# Remodelling a minibinder against a cobalamin B12-binding domain

The target is the cobalamin B12-binding domain-containing protein.

Target sequence: MVLNRNKIKVLVAKPGLDGHDRGARVLCRFLRDSGYEVIYTGLHKTAEEVANAALQEDVDVLGMSFLSGAHESYVPRILDILKKNGVDLNDMVILVGGTIPEEQFKKMIDLGVDGVFIPGAPMDEISDFIDLKIKEKRDKSSDQHYFVGTKLIKAEDLV

Starting binder sequence: MMSEEEKLEDLAEVPHFGAVSYPEVREEFRAVLSDPKLREKLLKIMREKYSDEIIELIIKRVQ

The predicted pose of the binder on its target:
Amino acid sequence: MVLNRNKIKVLVAKPGLDGHDRGARVLCRFLRDSGYEVIYTGLHKTAEEVANAALQEDVDVLGMSFLSGAHESYVPRILDILKKNGVDLNDMVILVGGTIPEEQFKKMIDLGVDGVFIPGAPMDEISDFIDLKIKEKRDKSSDQHYFVGTKLIKAEDLV
Amino acid sequence: MMSEEEKLEDLAEVPHFGAVSYPEVREEFRAVLSDPKLREKLLKIMREKYSDEIIELIIKRVQ
């Protein structure tokens, strides 16, 4: 079954103080070229601003780009704000990109992240994963997959 | 105007979310990596940001 990507809304965010957003803007361009509706927050957003944008736009996908360890504080805070405001994370696909250490992959998944993409991960795998995960969550599938680093894995295989 | 160093710093940040496979970015990386002087400068910046394993993956992706 082919998903209608133009009905899938993706928020791309770059929380924190990093002044470089070329990678995030390229991702937005790729996702738009791929058929998704894409919203970009811009630079220097707080966790509260990112969560509020995701709420106000009623997004299907939240993609967050990090450098230098900022994910450790921003991801839990953003997800906590979303949950406190009534978001069921089974209704939203959560993606994190950046320099996330392999030993933190399971921690990210346990927080509610669906896909962790390290630098150099193939871009086509991001769009394929979005489609897969949207379908899994909407169908409430008993078989769940996660993307970690450069690999698609089943939930039962997560170490 | 961005200096050469600032342009290389900007490029080195791009690999997040697989962006290096996007054609415009890939071509820019290839051009920089093919010039020995610029290659050395870019790799020095990248080593400050990424592990050697990640740098190897990024280079493989742009080829």

The structures here are computed models, and the outcomes rest on predicted interface quality, not on measured affinity.

## 1. Glu13→Asn + Phe17→Asn

This mutant, with both substitutions in the binder's first helix, performed about level with the starting design in silico, so the starting design stayed the reference. In the reference, Glu13 formed a salt bridge with target Lys14, lay against His20 and hydrogen-bonded to the backbone of Gly23, although like-charged Asp18 was close by. Asn13 kept only His20, now with a hydrogen bond. Phe17 had filled a greasy pocket that included Leu27, Val96, Phe117 and Ile126. Asn17 instead met Gly23 and Ala24 and hydrogen-bonded to Ser65 and to the backbone of Ala24. New polar contacts may have offset the lost charge pairing and hydrophobic burial, but the pair cannot be separated.

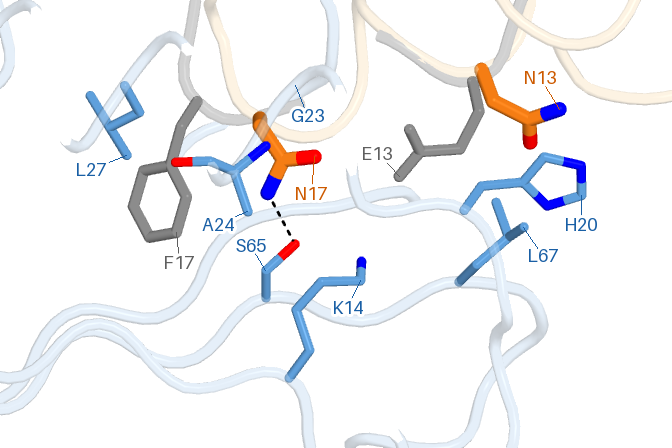
Glu13→Asn and Phe17→Asn beside target residues Lys14, His20, Gly23, Ala24, Leu27, Ser65 and Leu67, with the old side chains gray, the new ones orange and the target blue. These views use one predicted model apiece and draw its polar contacts as dashes; only those that persist from model to model count as bonds in the text.

## 2. Phe17→Asn + Phe29→Tyr

Made on the starting design, this mutant underperformed the reference in silico and was set aside. Asn17 again gave up the hydrophobic pocket for Gly23 and a hydrogen bond to Ser65, this time without the one to Ala24. Residue 29, in the second helix, had no steady contact with the target as either Phe or Tyr, so the interface offers no direct reason to blame it. Elsewhere, Pro15 lost its contact with Pro119 and Leu57 lost Gly120. Lost hydrophobic burial is a plausible cause, though the near-neutral result for Asn17 in the first mutant shows that it cannot be the whole story.

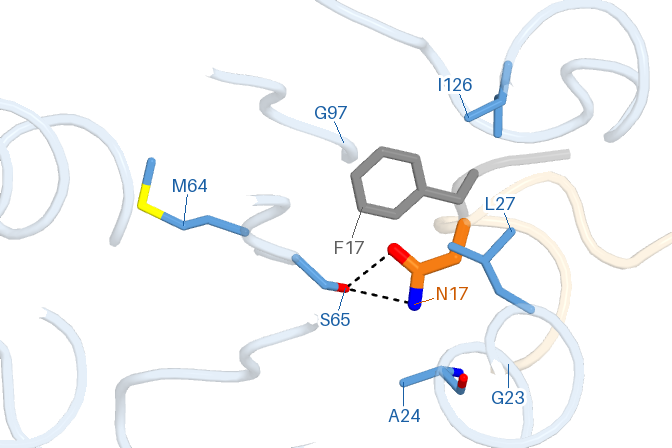
Phe17→Asn, shown with target residues Gly23, Ala24, Leu27, Met64, Ser65, Gly97 and Ile126.

## 3. Glu28→Val + Leu57→Met

This pair was computed to be strongly unfavorable against the starting design, which remained the reference. Glu28, in the second helix, had paired its negative charge with target Arg22. Leu57, in the last helix, had rested on Gly120. The model gave no reliable placement for the mutant, so its new contacts cannot be read. Valine has no charge to offer Arg22, which probably hurt. Leu57→Met is the milder change, exchanging one hydrophobic side chain for another, but it was not tested alone.

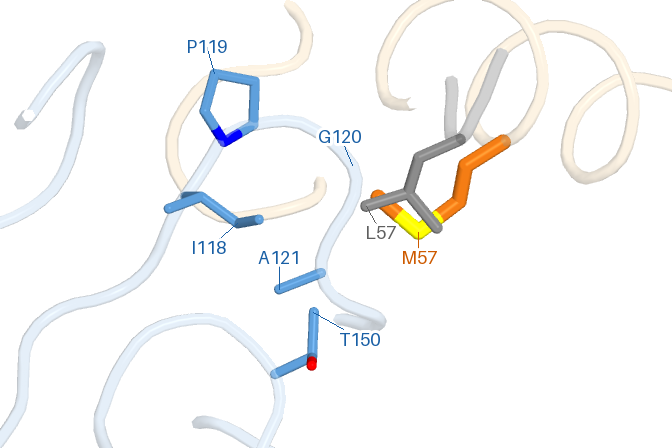
Leu57→Met, shown with target residues Ile118, Pro119, Gly120, Ala121 and Thr150.

## 4. His16→Asn + Ser21→Gly

This mutant outperformed the starting design in silico, and both substitutions were carried forward in the new reference. His16, in the first helix, had hydrogen-bonded to Ser65 and to the backbone of Phe66 while lying against Leu67 and Gly98. Asn16 kept only the hydrogen bond to the Phe66 backbone. Ser21, in the loop after that helix, had made slight contact with Met123, and Gly21 made none that lasted. The contact list therefore shrank while the prediction improved, and the contacts do not explain why. At most, they suggest that a smaller polar side chain was enough at position 16.

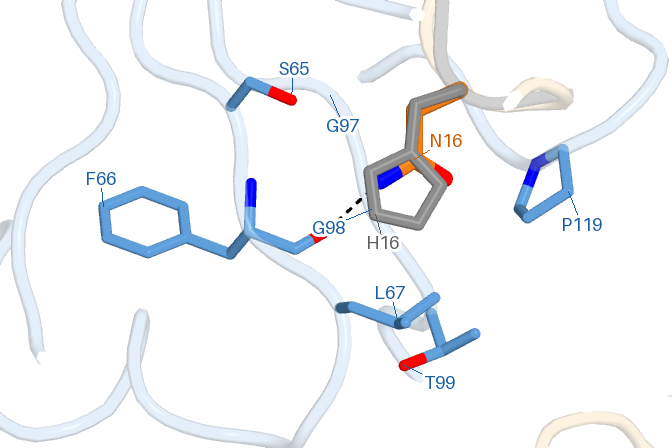
His16→Asn, shown with target residues Ser65, Phe66, Leu67, Gly97, Gly98, Thr99 and Pro119.

## 5. Tyr22→Asp + Leu42→Phe

Against the new reference, this mutant was computed to be far worse, and neither substitution was kept. Tyr22, in the loop between the first two helices, had lain across Val26, Arg29, Phe30 and Met123 and hydrogen-bonded to Asp33. Leu42, in the third helix, had no steady contact with the target. The mutant's binding pose was too uncertain to interpret. A likely reason for the drop is that aspartate, small and charged, cannot replace an aromatic ring over Val26, Phe30 and Met123. Any contribution from Phe42 remains unknown.

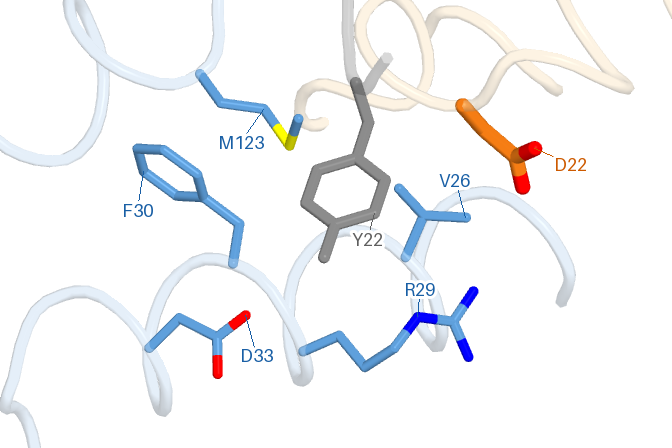
Tyr22→Asp, shown with target residues Val26, Arg29, Phe30, Asp33 and Met123.

## 6. Ala19→Met + Ile54→Met

This mutant was computed to be favorable, and it became the reference with both methionines in place. Ala19, in the loop after the first helix, had reached only Val26, whereas Met19 covered Val26, Leu27, Phe30 and Met123. In the last helix, Ile54 had touched Pro119, and Met54 added Thr99 and Ile118. Asn16 also regained a hydrogen bond to Ser65 and contact with Leu67. The longer hydrophobic side chains probably helped by covering more of the target's nonpolar surface, but the two methionines arrived together and their shares are unknown.

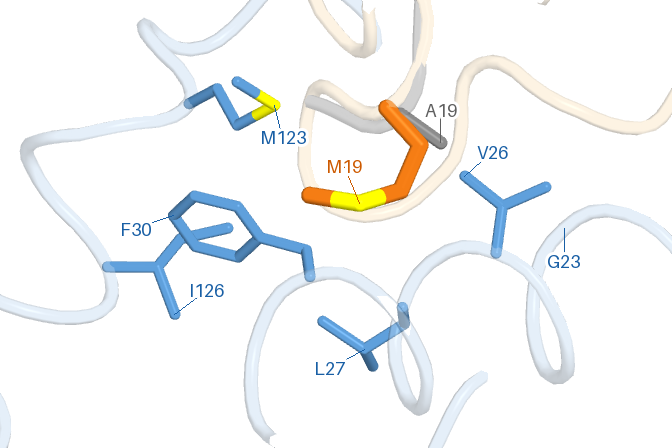
Ala19→Met, shown with target residues Gly23, Val26, Leu27, Phe30, Met123 and Ile126.

## 7. Asp10→Gly + Leu11→Met

This mutant underperformed the reference by a large margin in silico, so Asp10 and Leu11 were retained. Both residues sit early in the first helix. Asp10 had rested against Arg22, and Gly10 kept only a glancing contact with His20 and Arg22. Position 11 brushed Arg22 lightly before and after the change. Such small differences do not account for so large a drop. Glycine's known tendency to loosen helices is one possible cause.

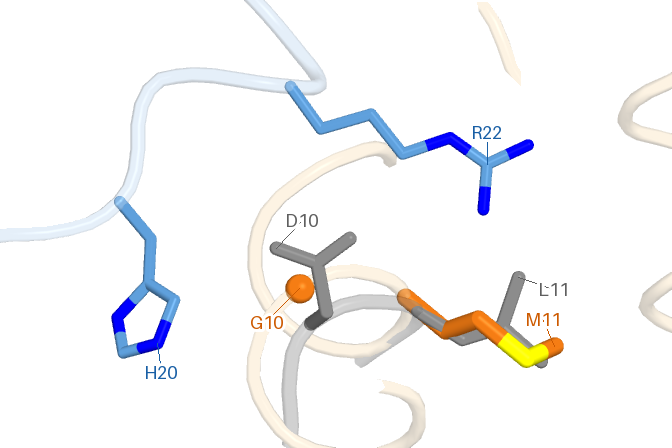
Asp10→Gly and Leu11→Met, shown with target residues His20 and Arg22.

## 8. Pro15→Ala + Phe17→Asn

Here the mutant outperformed the reference in silico, and both substitutions were carried forward. Position 15, in the first helix, made only slight contact with Pro119 and Gly120 as either proline or alanine. Phe17 again left its hydrophobic pocket, and Asn17 again settled by Gly23 with a hydrogen bond to Ser65. Asp10 lost its contact with Arg22. The polar match between Asn17 and Ser65 may have helped, but the same bond appeared in the weaker Phe17→Asn + Phe29→Tyr mutant, so it cannot explain the gain by itself. The partner substitution and the altered background may both have mattered.

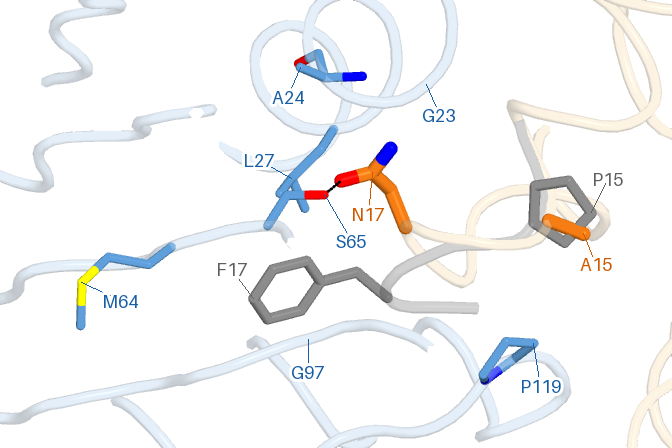
Pro15→Ala and Phe17→Asn, shown with target residues Gly23, Ala24, Leu27, Met64, Ser65, Gly97 and Pro119.

## 9. Leu57→Tyr + Arg61→Leu

This pair in the last helix was computed to be unfavorable, and the reference did not change. Tyr57 stayed against Gly120, much as Leu57 had. Arg61 had hydrogen-bonded to the backbone of Gly120 and lain against Gly120 and Pro122, while Leu61 kept only the contact with Gly120. Leucine's side chain cannot form hydrogen bonds, so the loss of that bond is a reasonable explanation, although a cost from Tyr57 cannot be excluded.

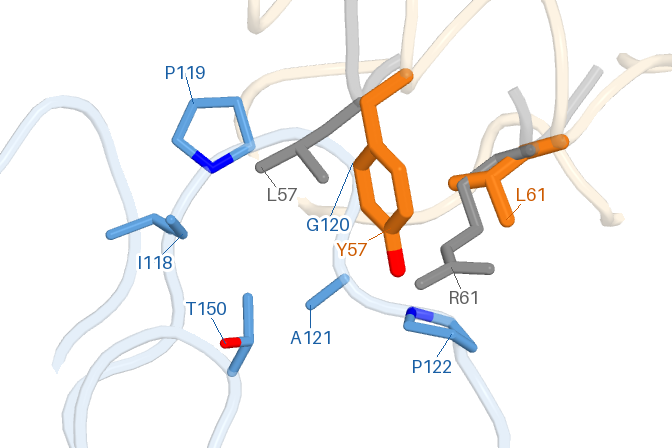
Leu57→Tyr and Arg61→Leu, shown with target residues Ile118, Pro119, Gly120, Ala121, Pro122 and Thr150.

## 10. Glu13→Gln + Arg61→Tyr

The mutant fell far below the reference in silico, and both original residues stayed. Glu13 had bridged to Lys14, touched His20 and hydrogen-bonded to the backbone of Arg22 and Gly23. Arg61 had held the Gly120 backbone and Pro122. No dependable pose emerged, so the replacements' contacts are unknown. Glutamine is close to glutamate in size but lacks its charge, so weaker attraction to Lys14 is a likely part of the cost. The loss of Arg61 could be another.

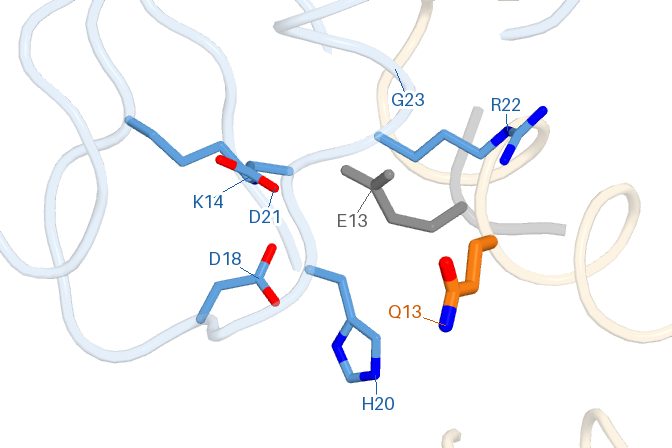
Glu13→Gln, shown with target residues Lys14, Asp18, His20, Asp21, Arg22 and Gly23.

## 11. Met19→Ala + Leu57→Glu

This mutant was computed to be far less favorable than the reference, which kept Met19 and Leu57. Ala19 retained Val26 but lost Leu27, Phe30 and Met123. Glu57 left Gly120 and lay against Thr150 instead. Ala15 gained a backbone-to-backbone hydrogen bond with Gly120, and Asn17 gained contact with Ala24, yet neither rescued the prediction. Reduced hydrophobic cover at position 19 fits the result, with the new charge at position 57 as a possible second cause.

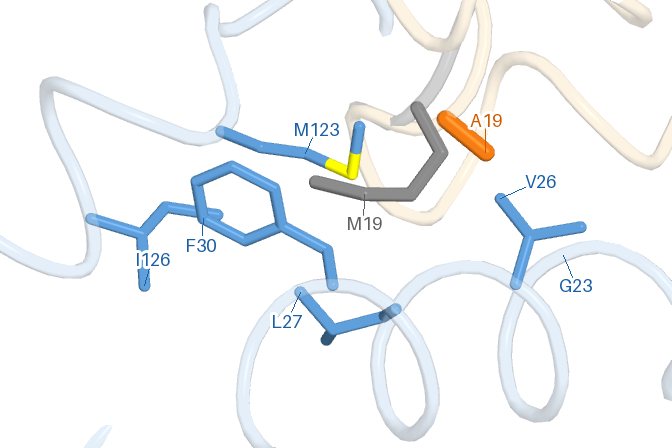
Met19→Ala, shown with target residues Gly23, Val26, Leu27, Phe30, Met123 and Ile126.

## 12. Asp10→Ser + Asn16→Thr

Again the mutant underperformed by a wide margin in silico, and the reference stood. Asp10 had made only light contact with His20 and Arg22, while Asn16 had hydrogen-bonded to the Phe66 backbone and lain against Leu67. The modelled complex was not reliable enough to show what replaced these contacts. Threonine lacks asparagine's amide group, so the bond to Phe66 may have been lost, but Asp10→Ser could also have contributed.

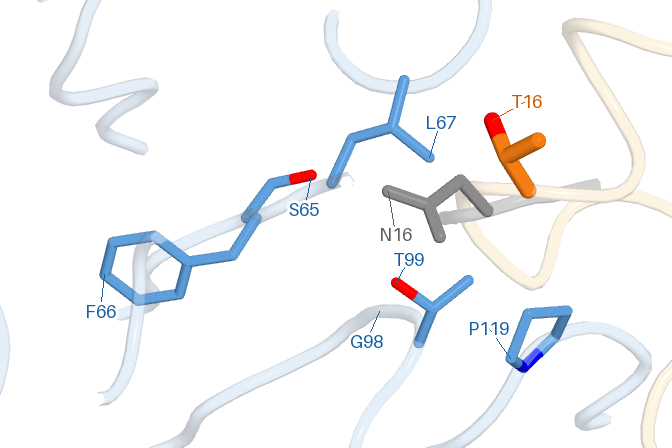
Asn16→Thr, shown with target residues Ser65, Phe66, Leu67, Gly98, Thr99 and Pro119.

## 13. Asn17→Arg + Arg61→Asn

This exchange was computed to be strongly unfavorable, and neither substitution was adopted. Asn17 had touched Gly23 and hydrogen-bonded to Ser65, and Arg61 had held the Gly120 backbone and Pro122. The mutant had no trustworthy pose. Arginine is much larger than asparagine and carries a charge, so it may not have fitted beside Gly23. The shorter Asn61 may also have failed to cover what Arg61 had reached.

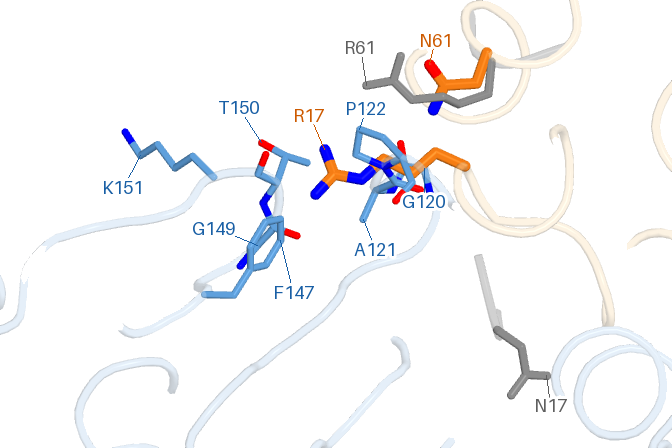
Asn17→Arg and Arg61→Asn, laid onto the earlier design's pose, with target residues Gly120, Ala121, Pro122, Phe147, Gly149, Thr150 and Lys151.

## 14. Glu13→Asn + Gly18→Phe

The mutant was far weaker than the reference by prediction, so Glu13 and Gly18 remained. Asn13 kept His20 but lost the Lys14 salt bridge and the hydrogen bonds to the Arg22 and Gly23 backbone. Gly18, in the loop after the first helix, had only grazed Ala121 and Met123, whereas Phe18 contacted Leu27, Gly97, Phe117, Ala121 and Ile126. Asp10 even gained a salt bridge with Arg22. More contacts did not mean a better prediction. The bulk of Phe18 may have carried a cost that the contacts do not show.

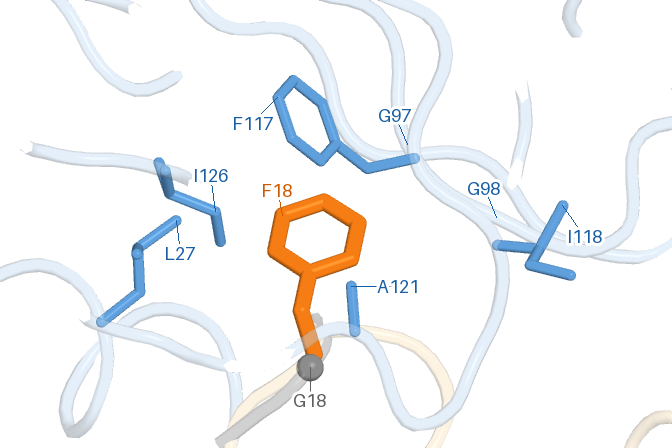
Gly18→Phe, shown with target residues Leu27, Gly97, Gly98, Phe117, Ile118, Ala121 and Ile126.

## 15. Asp10→Gln + Tyr22→Leu

In silico, this mutant also fell far short of the reference, which was left unchanged. Asp10 had made light contact with His20 and Arg22. Tyr22 had covered Val26, Arg29, Phe30 and Met123 and hydrogen-bonded to Arg29 and Asp33. The mutant's pose was again unresolved. Leucine is hydrophobic but has neither an aromatic ring nor a hydroxyl, so it probably could not replace both roles of Tyr22. The effect of Gln10 was not isolated.

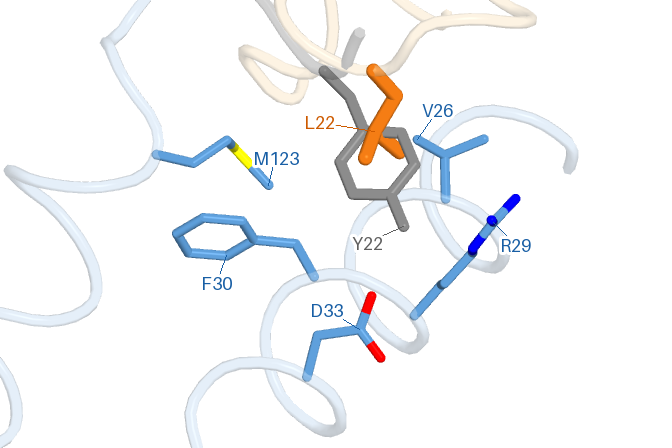
Tyr22→Leu, shown with target residues Val26, Arg29, Phe30, Asp33 and Met123.

## 16. Leu11→Gln + Glu13→Gly

This mutant was computed to be far worse than the reference, and both substitutions were rejected. Leu11 had only skimmed Arg22, while Glu13 had made the Lys14 salt bridge, the His20 contact and the hydrogen bonds to the Arg22 and Gly23 backbone. The model could not place the mutant with confidence. Glycine has no side chain with which to make any of Glu13's interactions, the likeliest reason for the drop, though Gln11 may have added to it.

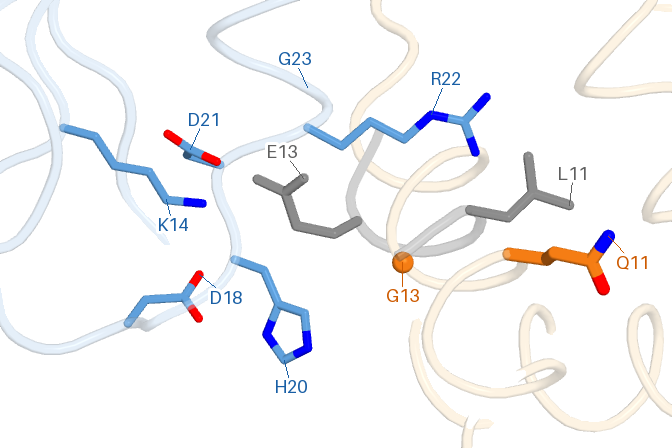
Leu11→Gln and Glu13→Gly, laid onto the earlier design's pose, with target residues Lys14, Asp18, His20, Asp21, Arg22 and Gly23.

## The overall best design

The best design was the mutant from trial 8. It carried Pro15→Ala, His16→Asn, Phe17→Asn, Ala19→Met, Ser21→Gly and Ile54→Met, and was predicted to be far better than the starting design.

Final binder sequence: MMSEEEKLEDLAEVANNGMVGYPEVREEFRAVLSDPKLREKLLKIMREKYSDEMIELIIKRVQ

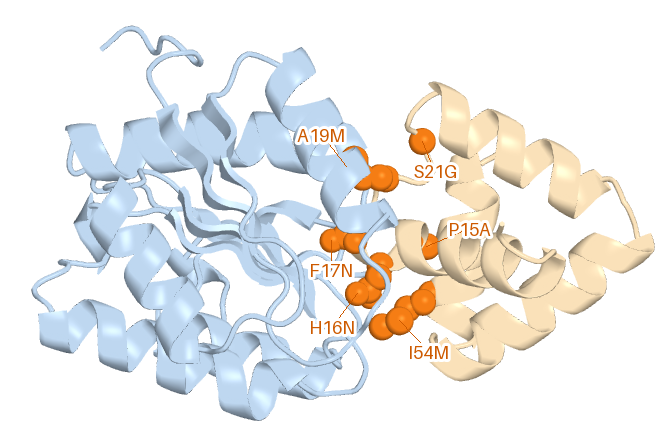
The whole final complex, with the target pale blue, the binder pale orange and the side chains that differ from the start shown as orange spheres.

## What this target wants from a binder

Every mutant combined two substitutions, so these lessons are what the predictions favor, not isolated effects.

Along the first helix, the predictions favor glutamate at position 13, facing Lys14, His20 and the Arg22–Gly23 backbone. Gln and Gly appeared only in much weaker mutants, and Asn ranged from neutral to far worse. Small polar residues suit positions 16 and 17, near Phe66 and Ser65: Asn was carried forward at both, while Thr16 and Arg17 appeared in poor mutants. Asp10 is worth keeping, although its light contacts do not explain why.

The loop that follows should cover Val26, Phe30 and Met123 with a long hydrophobic side chain at position 19 and tyrosine at position 22. Neither Asp nor Leu served in place of Tyr22. Gly18 is best left small.

In the second helix, Glu28 offers a charge partner for Arg22. In the last helix, Met54 suits the surface around Thr99, Ile118 and Pro119, Leu57 is the safest choice beside Gly120, and Arg61 should keep its hold on the Gly120 backbone and Pro122.

The main things to avoid are removing charge at positions 13 and 28, trimming hydrophobic cover at position 19, and judging a substitution by its number of contacts alone.